Engineer: The target is a porin family protein from Flavobacterium, with this sequence: MRKALFLGLFIMFSIATVQAQKFNWGLKAGLNVSSLTGDIENTKSLAGFNAGLFSEIKVLKLLAIQPEVVYSTQGTAFDDFEGHSVESLKLDYINVPVLAKLYIFNLVYLEAGPQMGFLMNAKQGSADVKDTIEDTDLAIAAGLGVSFADKFRANGRVNFGTTDIDKSEDADVKSMTIQIGAAYIF

The starting design is a 90-residue minibinder: SEEDEKEMEEILEAFIKEVAEALKLIQSDDPDDIKKAAKLIKSSGKLVKKAEKLHKRAPSLDTPILHFFLMSVHFIAIATYIAKLIEANQ

Predicted complex (target, then binder):
Amino acid sequence: MRKALFLGLFIMFSIATVQAQKFNWGLKAGLNVSSLTGDIENTKSLAGFNAGLFSEIKVLKLLAIQPEVVYSTQGTAFDDFEGHSVESLKLDYINVPVLAKLYIFNLVYLEAGPQMGFLMNAKQGSADVKDTIEDTDLAIAAGLGVSFADKFRANGRVNFGTTDIDKSEDADVKSMTIQIGAAYIF
Amino acid sequence: SEEDEKEMEEILEAFIKEVAEALKLIQSDDPDDIKKAAKLIKSSGKLVKKAEKLHKRAPSLDTPILHFFLMSVHFIAIATYIAKLIEANQ
Repeated sequence: MRKALFLGLFIMFSIATVQAQKFNWGLKAGLNVSSLTGDIENTKSLAGFNAGLFSEIKVLKLLAIQPEVVYSTQGTAFDDFEGHSVESLKLDYINVPVLAKLYIFNLVYLEAGPQMGFLMNAKQGSADVKDTIEDTDLAIAAGLGVSFADKFRANGRVNFGTTDIDKSEDADVKSMTIQIGAAYIF
Repeated sequence: SEEDEKEMEEILEAFIKEVAEALKLIQSDDPDDIKKAAKLIKSSGKLVKKAEKLHKRAPSLDTPILHFFLMSVHFIAIATYIAKLIEANQ
């Protein structure tokens, strides 16, 4: 692991700890609607789910930083091709978003940030296709949510993949996932 | 290459310095310091793009994790700047 990565991790940790005013910990779960875009045809949305842990680190009155570790079932479905059914491409990730959250009236928040996805499983039908998919997927997440009943949140988020997840040099294929869910803060 | 590795280290060092200075300036009440902070955040964004271009040219140098880390720090700096502007108007 390079010195530069280690310095970057140290700076990020130092910024969060020096600025932190309150630390919260929670669970989240939600539904996914995902697809793939780019050099890929006949795609349609695939339903999935996500569940995970997060920490909310309030660094200013209006600002929190929220790292998450989330298991997410994503991918794409396909329309039929030449009279034949095409099996969905199912991609399971562990996603690590780092979100900045801006609160409005302590109730509504806007969020955005980068997300790193680590591929855990890739199947098309019964076939294991993990060797044809990149191990990581860098995405940009953006969304909004509301706090309710003190410890609960409802959230909507879109993740825009920026990585060509196909290992082939002949195609440029990127992920897109819409997420709607709820969270509980301990 | 050694040249590409050296270039990446220089980008990261400059990025860290610019963001650290911007975050320091954001805490000031002086409008000139806030303006300087915005310029540093914009400049650091160019460094993130420069690191991305270097990764594409020499993919063994910049892992996806490193790129993710630069984006995370840069986004935190932007959000902090925005939050401070909003607080100043309250």

How does it sit?

Analyst: The structures here are computed, and each verdict on binding is a prediction from a modelled interface, not a measurement. The binder has three helices, and helix 3 makes most of the contacts. It lies across a hydrophobic face of the target's strands, including V98, P114, M116 and L138, and reaches the loop at K61 and L62. Parts of binder helices 1 and 3 also meet the target's N-terminal helix.

Engineer: What does the swap F68S do?

Analyst: The modelled interaction gets far weaker. Binder F68, on helix 3, rests against target V96, V98, P114, Q115, M116 and L138, whereas the serine variant cannot be placed reliably. A small polar side chain probably leaves that broad, greasy patch uncovered. F68 stays.

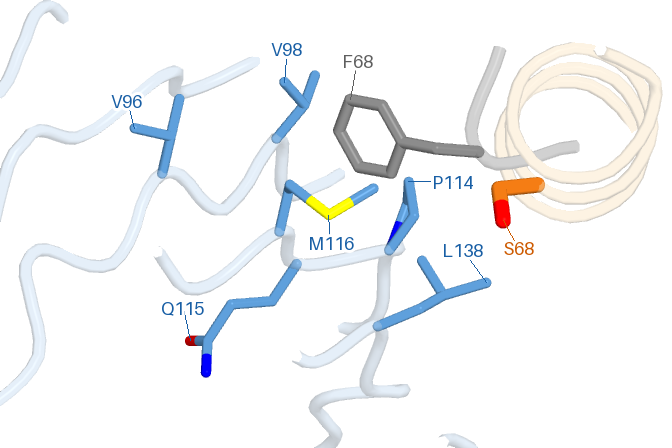
F68S beside target V96, V98, P114, M116 and L138, with the old side chain gray, the new one orange and target residues blue. Throughout, dashed lines are the polar contacts of just the one model drawn; some don't hold up in repeat predictions, and the text doesn't count them.

Engineer: And P64L?

Analyst: That variant is a far better predicted binder. Early in helix 3, proline touches target M116, while leucine also reaches T136 and L138. Elsewhere, binder M8 and E9 pick up target M1, and binder S72 meets target P114. Leucine likely covers more hydrophobic surface and may also suit the helix better. This becomes the parent sequence, on which further swaps are made.

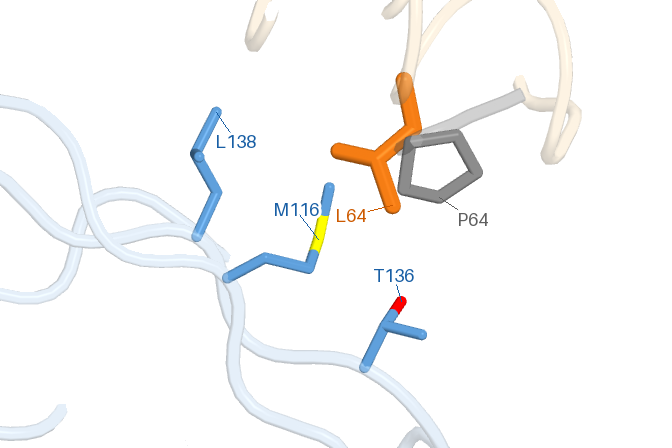
P64L with target M116, T136 and L138.

Engineer: How about I65L, A79G and T80A together?

Analyst: They are predicted to be beneficial, and all join the parent sequence. Binder residue 65 shifts from target L5 to F6. Farther along helix 3, G79 only grazes target L63 and L102, where alanine sat against L102, and residue 80 still brushes target L60 and L63. These contacts do not clearly explain the gain.

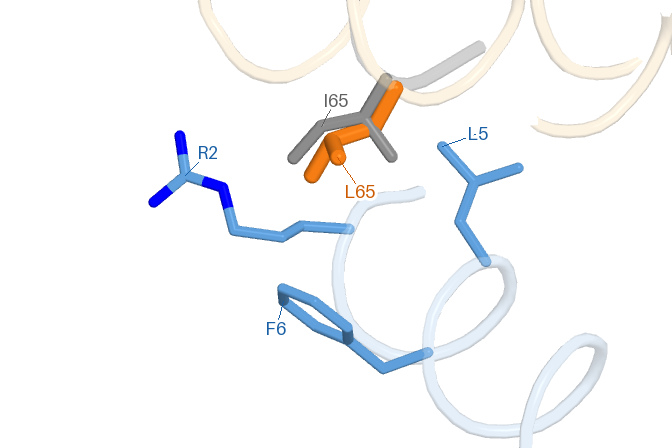
I65L with target R2, L5 and F6.

Engineer: What about L12M, F68W, A83E and E87H?

Analyst: The modelled interaction is about unchanged, so the parent sequence stays. Binder W68 covers much of phenylalanine's patch and reaches target L9, while binder M12 settles against target L5. Binder E83 hydrogen-bonds to the backbone of target K61, L62 and L63, but H87 gives up glutamate's contact with L62. A larger aromatic seems tolerable at 68, although gains and losses could be cancelling.

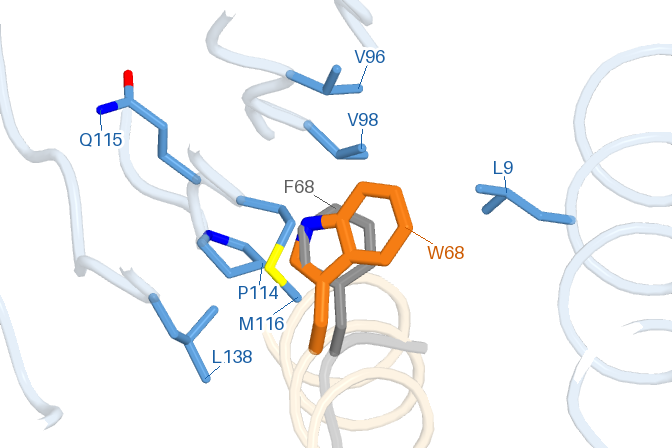
F68W with target L9, V96, V98, P114, M116 and L138.

Engineer: Suppose the swaps are E5F, E9Y, D62Y and F69L.

Analyst: That makes a much poorer predicted binder, which is set aside. Binder D62 loses its salt bridge to target R2, and L69 fails to hold target L9 and M12 as phenylalanine does. Binder residues 8 and 9 leave target M1, which F5 merely skims. The grip on the target's N-terminal region appears to loosen, though no single swap can be blamed.

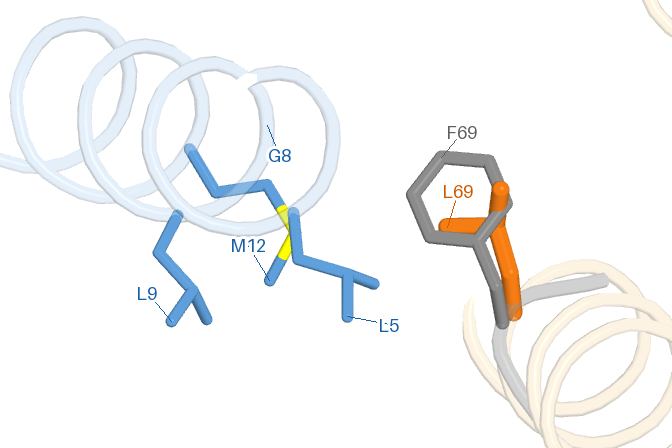
F69L with target L5, G8, L9 and M12.

Engineer: How do L66A, S72M and F75G fare?

Analyst: They are predicted to be strongly deleterious and are dropped. In the parent sequence, L66 meets target L5, S72 meets target V98 and P114, and F75 lies over target A112, G113 and P114. The variant has no dependable placement. Alanine and glycine remove hydrophobic surface, and methionine may crowd the space serine occupies.

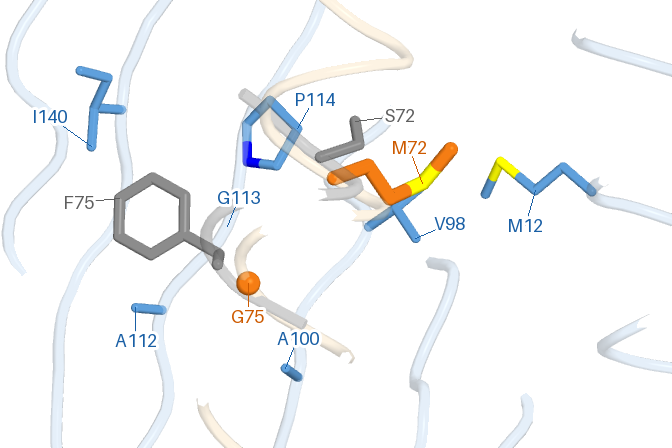
F75G and S72M with target V98, A100, A112, G113 and P114.

Engineer: What comes of M8E, G45A, A80V and I86L?

Analyst: The set is predicted to be neutral and is not kept. Binder V80 sits more closely against target L60 and L63, E8 retains target M1, and L86 retains target L62. Residue 45, on binder helix 2, makes no lasting contact. Extra packing near the loop brings no evident net benefit.

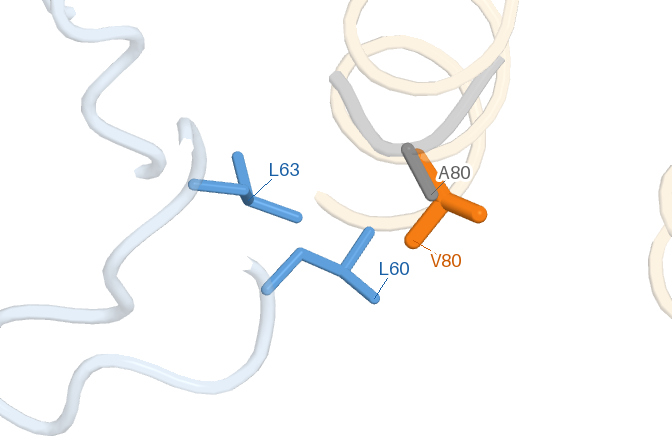
A80V with target L60 and L63.

Engineer: And M8E with L12F, I16V and K35E?

Analyst: Predicted binding stays about level, and the parent sequence stands. On helix 1, F12 leans on target M1 and L5, which leucine only grazes, and E8 still meets M1. Binder positions 16 and 35 have no consistent contact before or after.

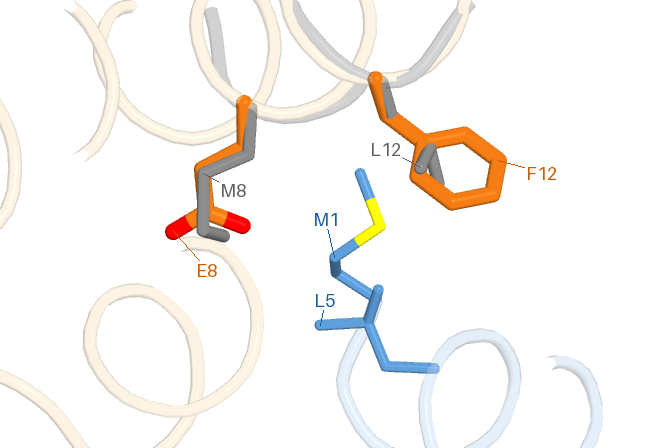
L12F and M8E with target M1 and L5.

Engineer: What does A88L do alone?

Analyst: It is predicted to be neutral and is left out. Near the binder's C-terminus, neither side chain steadily engages the target, so the added bulk presumably has nothing to cover.

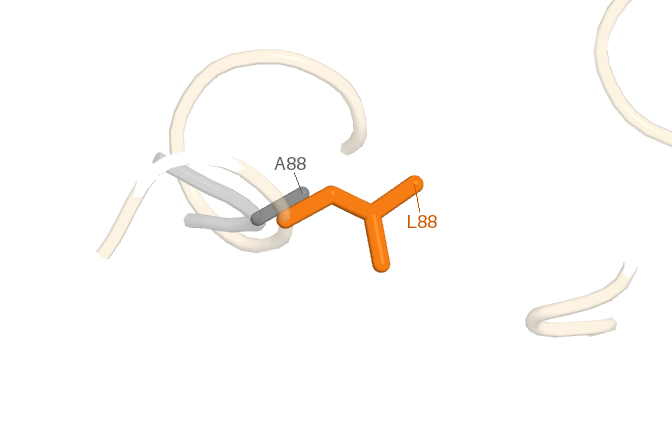
A88L, with no target residue near enough to draw.

Engineer: How about E5F, F68Y and M71H?

Analyst: The modelled interaction becomes much weaker, so none is retained. Yet binder Y68 hydrogen-bonds to the backbone of target V96 and keeps most of the patch, apart from V98. Binder H71 trades target L138 for I140, and F5 rests on target M1. Burying polar groups on this hydrophobic face may cost more than a hydrogen bond repays, but the swaps are not separated.

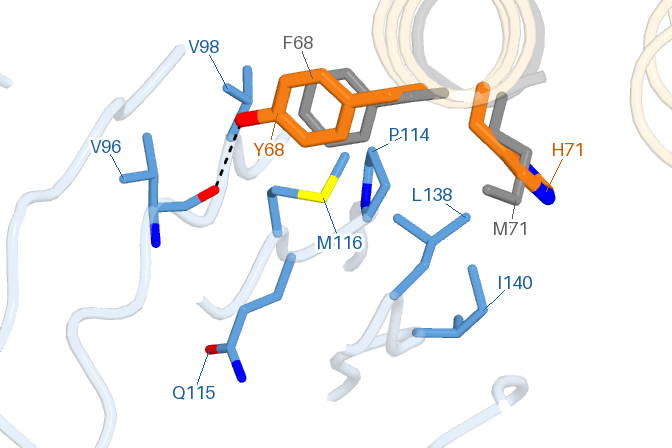
F68Y and M71H with target V96, V98, P114, L138 and I140.

Engineer: What happens with E2H, M8Q, Q27E and H67L?

Analyst: The modelled interaction gets stronger, and this variant becomes the parent sequence. Binder L67 meets target L138, as histidine does, while F68 loses that contact. On helix 1, Q8 loosens from target M1, and positions 2 and 27 remain off the interface. Leucine is plausibly a better partner for the nonpolar L138, but the gain belongs to the whole set.

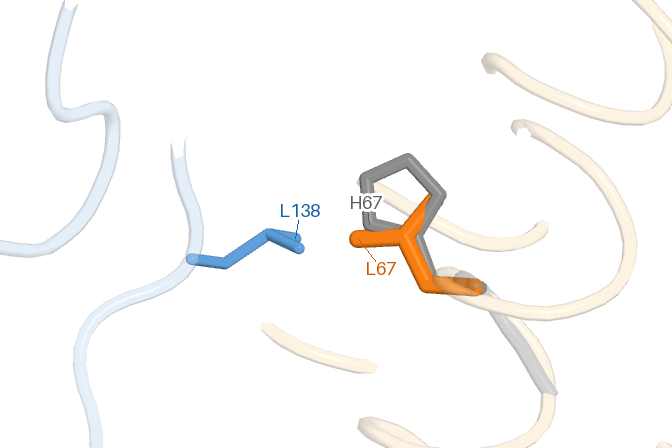
H67L with target L138.

Engineer: Then D62R, L67W, V73W and I76R?

Analyst: This is a far poorer predicted binder and is discarded. With no trustworthy placement, only the old contacts offer clues. Binder R62 would put a positive charge beside target R2, and R76 would put one where isoleucine meets target I65. The tryptophans might also crowd target L138 and M12.

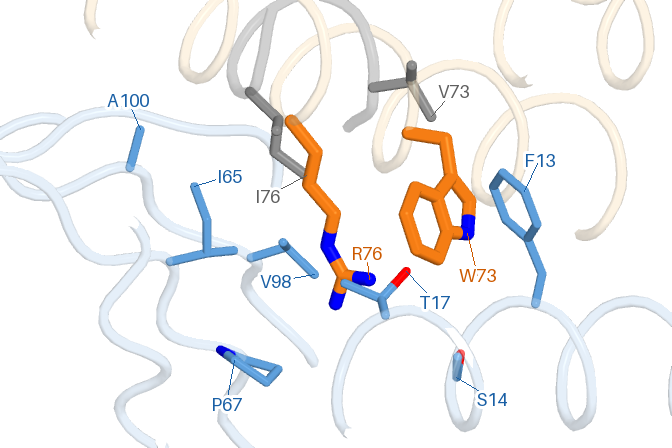
I76R and V73W with target F13, I65, P67, V98 and A100.

Engineer: What about L61E, D62W, F75I and I86Y?

Analyst: The modelled interaction gets weaker, so the parent sequence holds. Binder E61 leaves target R2 to hydrogen-bond with the M1 backbone, and W62 exchanges the R2 salt bridge for contact with target A4. Binder I75 gains target A100 but loses P114, while Y86 keeps target L62. Letting go of R2, P114 or both could account for the decline.

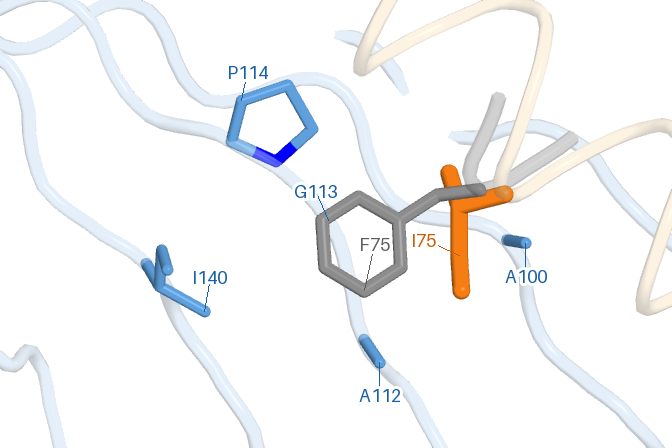
F75I with target A100, A112, G113 and P114.

Engineer: And D62E, L64A and F75Q?

Analyst: Together they are predicted to be highly deleterious, and none carries forward. Binder E62 keeps its charge but loses the bridge to target R2. Binder A64 barely reaches target M116 and L138, and Q75 meets target A100 and A112 but leaves G113 and P114. Reduced hydrophobic cover and the missing bridge are both plausible causes.

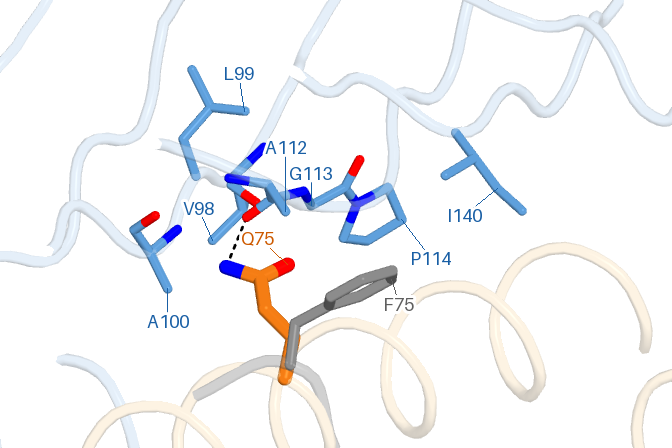
F75Q with target A100, A112, G113 and P114.

Engineer: How do L61E, I76M and I82F compare?

Analyst: The variant is about as good a predicted binder as the parent sequence, which stays. Binder E61 forms a salt bridge with target R2, M76 preserves the contact with target I65, and F82 touches target L102 more lightly than isoleucine. Methionine seems an acceptable nonpolar substitute in this combination.

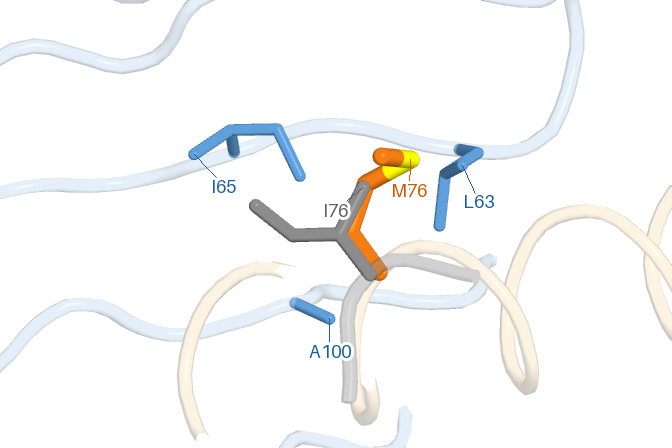
I76M with target L63, I65 and A100.

Engineer: What do L65F, F68L, F75H and K84H give?

Analyst: The modelled interaction is far weaker, and the swaps are rejected. The variant finds no convincing position on the target. In the parent sequence, L65 meets target R2, K84 skims target L60, and both F68 and F75 lie against target P114. Shrinking one phenylalanine and making the other polar may undermine that packing, though the other swaps could contribute.

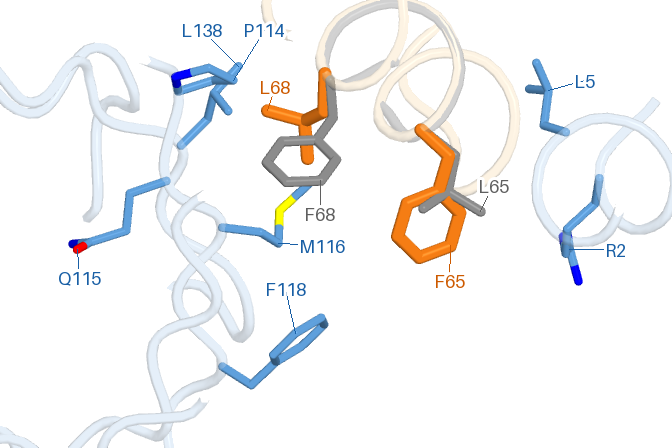
F68L and L65F overlaid on the earlier design's pose, with target R2, L5, P114, M116 and F118.

Engineer: Which design comes out best overall?

Analyst: The one carrying E2H, M8Q, Q27E, P64L, I65L, H67L, A79G and T80A. It is a far better predicted binder than the start, with a confidently modelled interface. Its sequence is: SHEDEKEQEEILEAFIKEVAEALKLIESDDPDDIKKAAKLIKSSGKLVKKAEKLHKRAPSLDTLLLLFFLMSVHFIAIGAYIAKLIEANQ

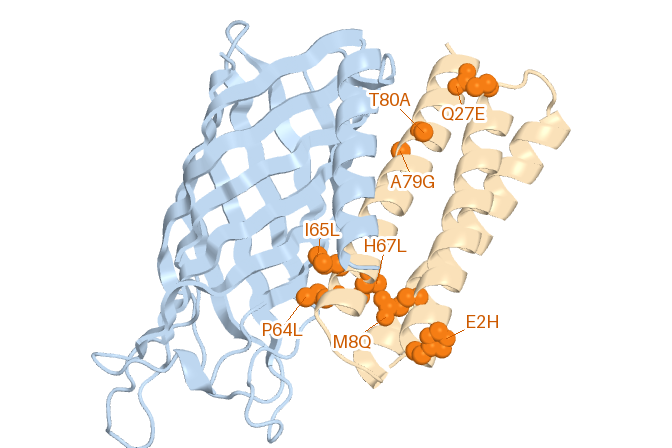
The final complex, with the target pale blue, the binder pale orange and side chains that differ from the start as orange spheres.

Engineer: So what does this target want from a binder?

Analyst: The predictions favor a hydrophobic helix face laid across its strands. Binder position 68 suits a large, nonpolar aromatic over target V98, P114 and M116, and position 64 suits leucine reaching target M116, T136 and L138. Single swaps support the importance of both.

The remaining evidence comes from combined swaps and is less certain. It favors binder F75 over target A112 to P114, nonpolar L67 and M71 beside target L138, a small residue at 72, and isoleucine or methionine at 76 against target I65. Along the target's N-terminal helix, it favors binder D62 paired with target R2 and binder F69 against target L9.

The predictions argue against shrinking the central hydrophobic side chains, putting polar or charged groups among them, or breaking the salt bridge at binder position 62. Extra bulk at the edges, as at binder positions 12, 80 and 88, shows little predicted benefit.